The target was a bacterial carrier domain-containing protein, or one domain of it. Its site was a largely helical surface with adjoining loops, and the binder was a nanobody.

Target sequence: MTIEEKITLIAETLDTDQDNIKPDAELKSIEEWDSMGVISTIAMLDRKFGKILSAEQIEELKTVQDILNLMI

Starting nanobody sequence: ELQLVESGGGLVQAGGSLTVSCAASGFPISYYVMGWSRQAPGKERELVAGIARNGITVYADTVKGRFTISRDNAKNTLYLQMNSLKPEDTAMYYCARAVLRGPDWVRLRWYWGQGTQVTVSG

This is the structural model for those sequences.
């Protein structure tokens, strides 16, 4: 999966414009990074990539790149 | 047939507590990301709590520390314990299941029930 495809998937998961999804973007700055966005991202990582995050790993998510790093 | 049936809503005084329940049928709740959303008149629907398959929970900032989502997999029932209720918590509360759609899925969708009314006075 290319980085461009991953960015598109993150934008679709958050229901936001993919122009808002750049690797260095801080998740706090994305309006859709709320409880819905967080739980939707957790569901996407589990279903698409088999990644099941602990509470600590979720708290450590700060940038889009941190999500991209789990999309392997 | 897939069903989500909410119950336990009612009138409660500010500062009080209430538990709402969601009986699920047609699927095991432990296999899905589940959640509670709410909608007050004139406002958009807001997810207030979610629980992932592994049991990890997330909360909206407006309810964090006051609300607790939980599930009983044997009873196939989802719960929301609401403490320190405020008048702004007045809303219809909906049980929800996350659904992924399409062959390359495009977005997470929520399937939800009819809701149970919670009214906080005072």

Numbering runs sequentially along each chain, without an antibody scheme. Initially, the nanobody's CDR3 lay against target Leu9, Met36, Ile39, Ser40, Ala43 and Arg47, while CDR2 met target Val38, Ile39, Asp46 and the stretch from Ile52 to Ala55. CDR1 and the framework also contributed. All structures and outcomes described here were computed and remain unverified by measurement. Each step edited the parent sequence, meaning the best design so far, and was compared with it.

Where glycine 50 in CDR2 was changed to tryptophan, predicted affinity fell. The glycine had only grazed target Ile39, and the variant could not be placed on the target with confidence. There may have been too little room for an indole ring.

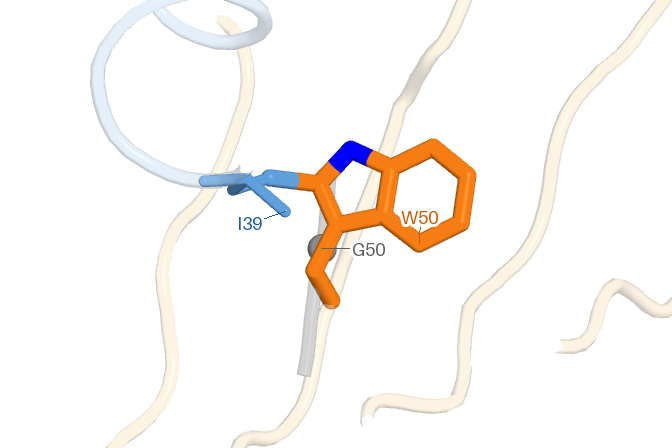
Glycine 50 to tryptophan beside target Ile39, with the old residue in gray, the new in orange and target residues in blue. Here and below, any dashes link polar atoms that lie close in one sampled model; the text counts only contacts that most of the models share.

The edit of aspartate 104 to methionine, in CDR3, was predicted to be neutral for binding. Aspartate had brushed target Lys48, and methionine only skimmed target Met1 and Lys48, suggesting that the negative charge contributed little. The parent sequence was retained.

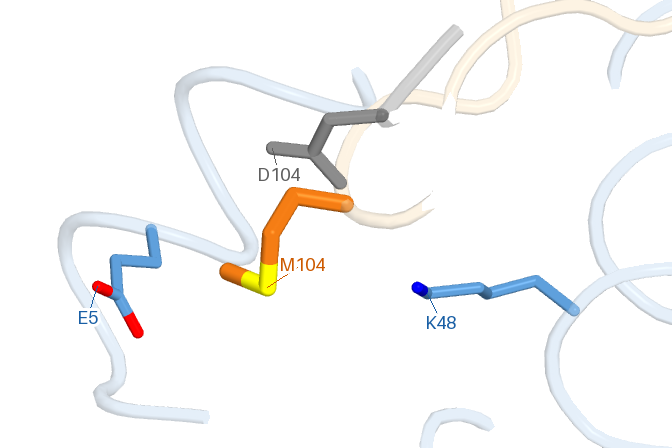
Aspartate 104 to methionine, with target Glu5 and Lys48.

The next step tried isoleucine 56 to leucine in CDR2; modelled binding held steady, and the edit was not kept. Packing shifted from target Ser54 and Ala55 to Ala55 and Ile58, while binder Arg53 gained packing against target Asp46. This patch seemed to accept either aliphatic shape.

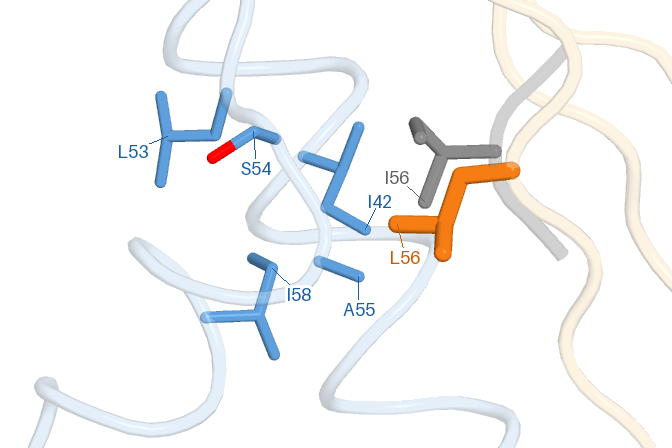
Isoleucine 56 to leucine, with target Ile42, Leu53, Ser54, Ala55 and Ile58.

With valine 33 in CDR1 changed to phenylalanine, computed affinity declined. Valine had rested on target Ile39 and Ala43, a helical turn apart. The variant gave no reliable pose, so crowding of that helix by the larger ring was only a plausible explanation.

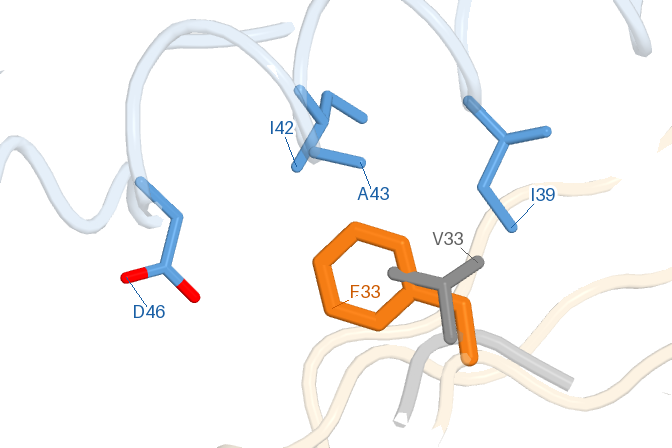
Valine 33 to phenylalanine, with target Ile39, Ile42, Ala43 and Asp46.

Changing arginine 53 to threonine in CDR2 was predicted to leave binding much the same. A salt bridge to target Asp46 became a hydrogen bond to the same residue, so a full positive charge appeared dispensable. Arginine stayed in the parent sequence.

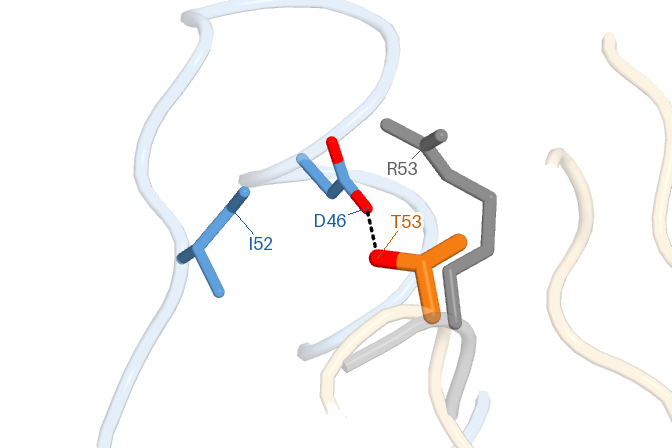
Arginine 53 to threonine, with target Asp46 and Ile52.

Tryptophan 110 to glycine was tried in CDR3; binding dropped, according to the model. The indole had covered target Met36 and Ile39, and without it the arrangement of the complex was uncertain. Removing the side chain probably left these hydrophobic residues poorly buried.

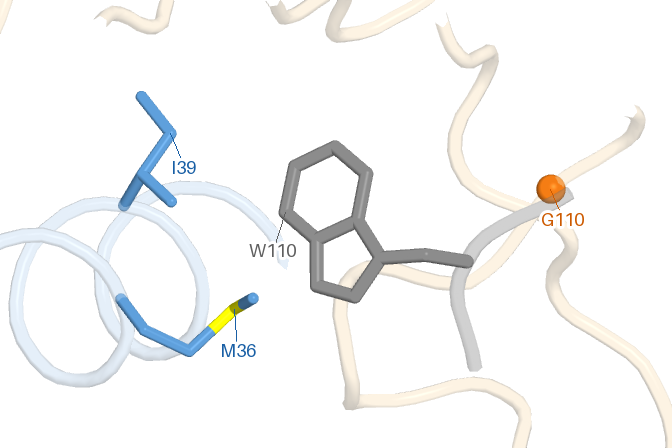
Tryptophan 110 to glycine, with target Met36 and Ile39.

Where leucine 100 in CDR3 was changed to tryptophan, predicted affinity climbed sharply. Leucine had packed against target Arg47 alone, whereas tryptophan also reached Ala43 and Met44. The broad ring presumably buried more of the helix, outweighing the lost contact between binder Ile56 and target Ser54. This variant became the parent sequence.

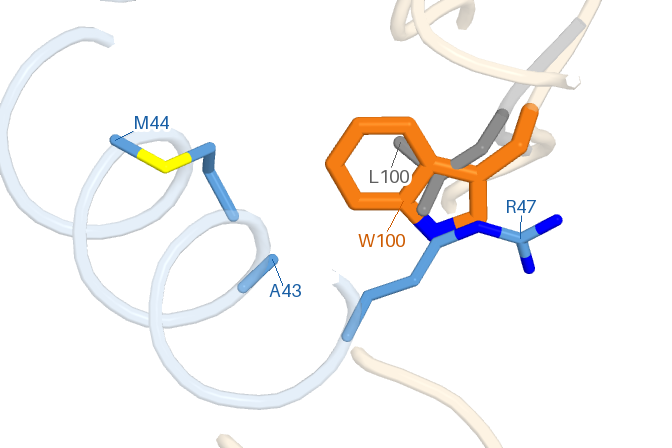
Leucine 100 to tryptophan, with target Ala43, Met44 and Arg47.

Applied to this new parent, glycine 50 to valine was predicted to be strongly detrimental to binding. Glycine's faint contact with target Ile39 gave way to a complex that could not be modelled confidently. Together with the tryptophan result, this suggested that the position needed glycine's small size or backbone freedom.

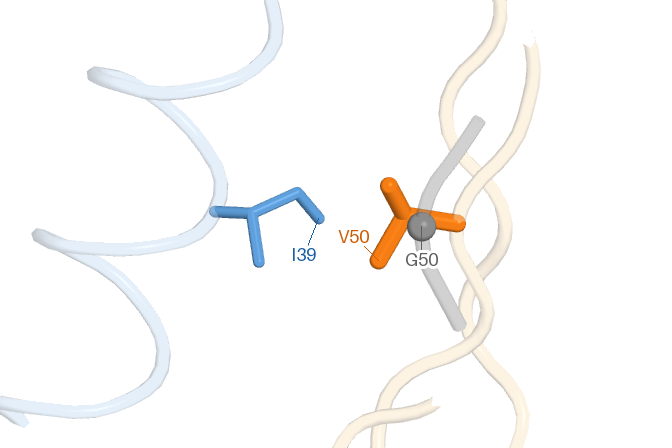
Glycine 50 to valine, with target Ile39.

The following step tried tryptophan 110 to valine; modelled binding fell steeply. No dependable pose emerged to show what replaced the packing on target Met36 and Ile39. Since valine is also nonpolar, hydrophobicity alone seemed insufficient without the reach of the indole.

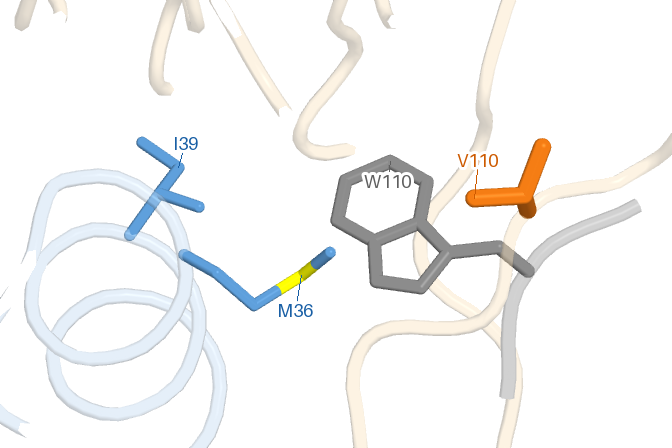
Tryptophan 110 to valine, with target Met36 and Ile39.

When aspartate 104 was changed to glutamate, computed affinity was preserved. A marginal contact with target Lys48 became a backbone hydrogen bond, and binder Arg107 gained a salt bridge to target Asp15, but binder Val33 lost its packing on target Ala43. These changes may have offset one another, and the edit was not carried forward.

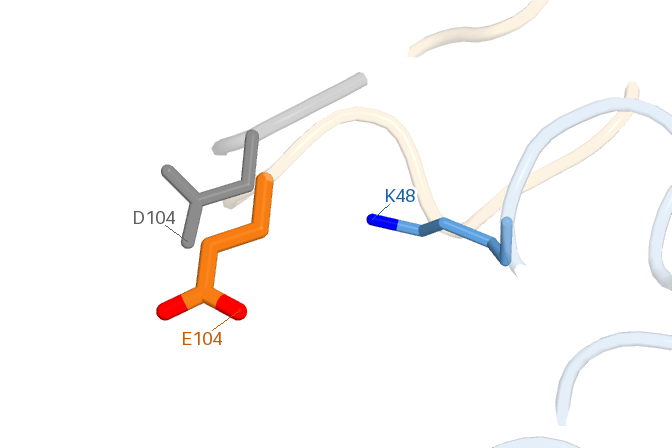
Aspartate 104 to glutamate, with target Lys48.

The edit of tyrosine 59 to phenylalanine, in CDR2, was predicted to make little difference to binding and was not adopted. Both rings lay at the fringe of the interface, scarcely meeting target Ser35, so the hydroxyl appeared to have little role there.

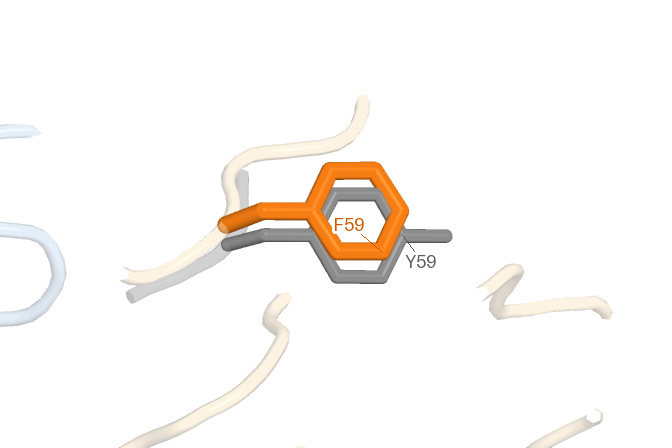
Tyrosine 59 to phenylalanine, with no target residue near enough to draw.

Leucine 108 to serine was tried in CDR3; binding dropped greatly in the model. Leucine had lain against target Ser40, while serine only grazed target Glu12 and Thr13. Target Met44 exchanged its contact with binder Trp100 for one with Trp105, and binder Arg107 formed a salt bridge with target Asp15. These gains apparently could not replace leucine's nonpolar bulk.

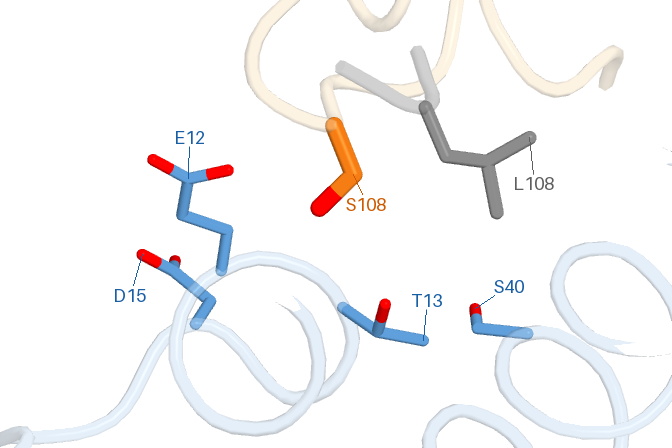
Leucine 108 to serine, with target Glu12, Thr13, Asp15 and Ser40.

With tryptophan 105 in CDR3 changed to serine, predicted affinity rose markedly. Tryptophan had hardly engaged target Arg47. In the variant, binder Gly102, Pro103 and Ser105 made backbone hydrogen bonds to that arginine, and binder Asp104 made one to target Lys48. The smaller side chain probably let the loop settle against the end of the helix, although binder Val33 and Trp100 lost their packing on target Ala43 and Met44, respectively. The edit joined the parent sequence.

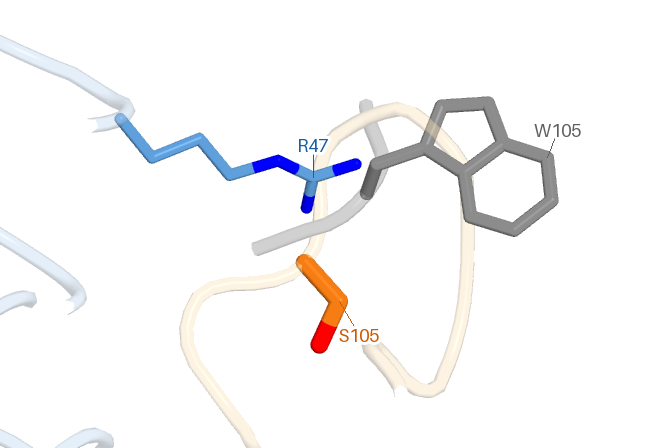
Tryptophan 105 to serine, with target Arg47.

In this background, tryptophan 100 to phenylalanine was predicted to be neutral for binding. Either ring packed against target Ala43 and Arg47, suggesting that an aromatic face mattered more than the indole in particular. Tryptophan was retained.

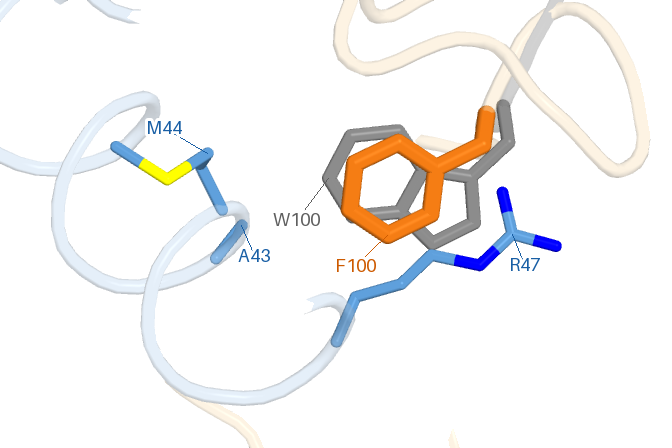
Tryptophan 100 to phenylalanine, with target Ala43, Met44 and Arg47.

The next step tried asparagine 54 to serine in CDR2; modelled binding rose, and the variant became the parent sequence. Asparagine had packed against Ile52 in a target loop, which the shorter serine scarcely reached. The contacts did not explain the improvement.

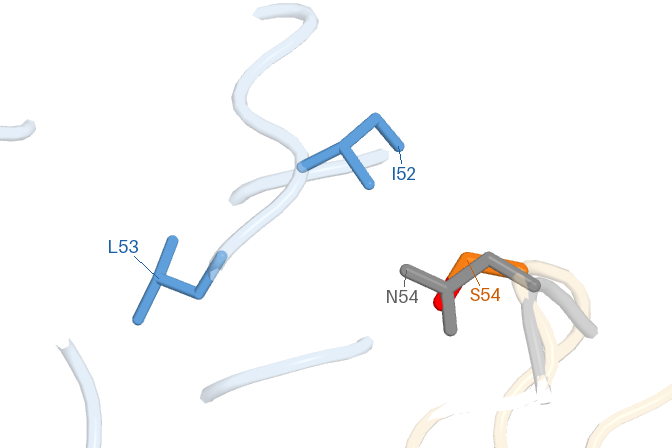
Asparagine 54 to serine, with target Ile52 and Leu53.

Where valine 58 in CDR2 was changed to leucine, computed affinity decreased. Both residues lay against target Ser35, Val38 and Ile39, so no lost partner accounted for the result. The longer side chain may have fitted less comfortably in a space that valine already filled.

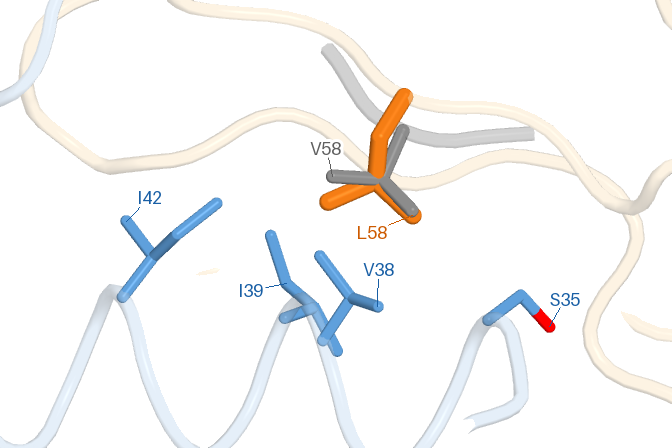
Valine 58 to leucine, with target Ser35, Val38, Ile39 and Ile42.

Changing aspartate 104 to glycine was predicted to have little effect on binding, and the parent sequence stood. The backbone hydrogen bond to target Lys48 survived, although that between binder Pro103 and target Arg47 was lost. As with methionine and glutamate, the identity of this side chain seemed unimportant.

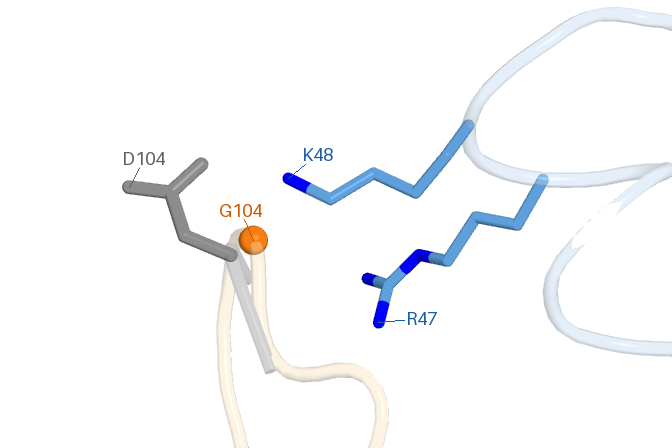
Aspartate 104 to glycine, with target Arg47 and Lys48.

Glycine 102 to alanine was tried in CDR3; binding held steady, according to the model, and the edit was not kept. The backbone hydrogen bond to target Arg47 faded to a glancing contact, perhaps tolerated because neighbouring bonds still held the loop.

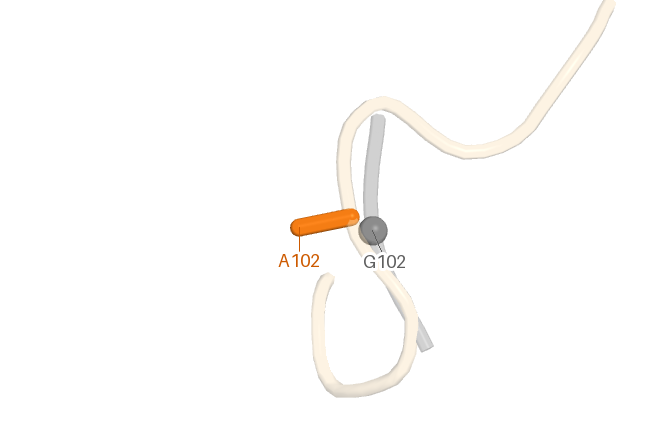
Glycine 102 to alanine, with no target residue near enough to draw.

The best design overall combined leucine 100 to tryptophan, tryptophan 105 to serine and asparagine 54 to serine. It was predicted to bind far better than the starting nanobody, and its interface was modelled with confidence.

Its sequence was: ELQLVESGGGLVQAGGSLTVSCAASGFPISYYVMGWSRQAPGKERELVAGIARSGITVYADTVKGRFTISRDNAKNTLYLQMNSLKPEDTAMYYCARAVWRGPDSVRLRWYWGQGTQVTVSG

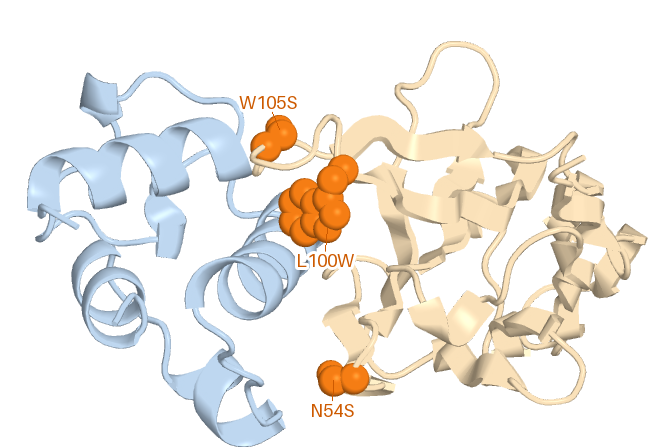
The whole final complex, with the target in pale blue, the binder in pale orange and side chains that differ from the start as orange spheres.

Taken together, the predictions favored a binder that covered the target helix from Ser35 to Arg47 with closely fitted nonpolar side chains. On the nanobody, this meant tryptophan at 110 over target Met36 and Ile39, leucine at 108 against target Ser40, and an aromatic ring at 100 over target Ala43 and Arg47. Around target Ile39, they favored compact residues: glycine at binder position 50 and valine at 33 and 58. Serine was preferred at binder position 54, for unclear reasons, and at 105, where it accompanied hydrogen bonding of the CDR3 backbone to target Arg47 and Lys48. Binder positions 53, 56, 59, 102 and 104 tolerated the alternatives tried. The edits to avoid, by these predictions, were those that added bulk at 33, 50 or 58, or removed it at 108 or 110.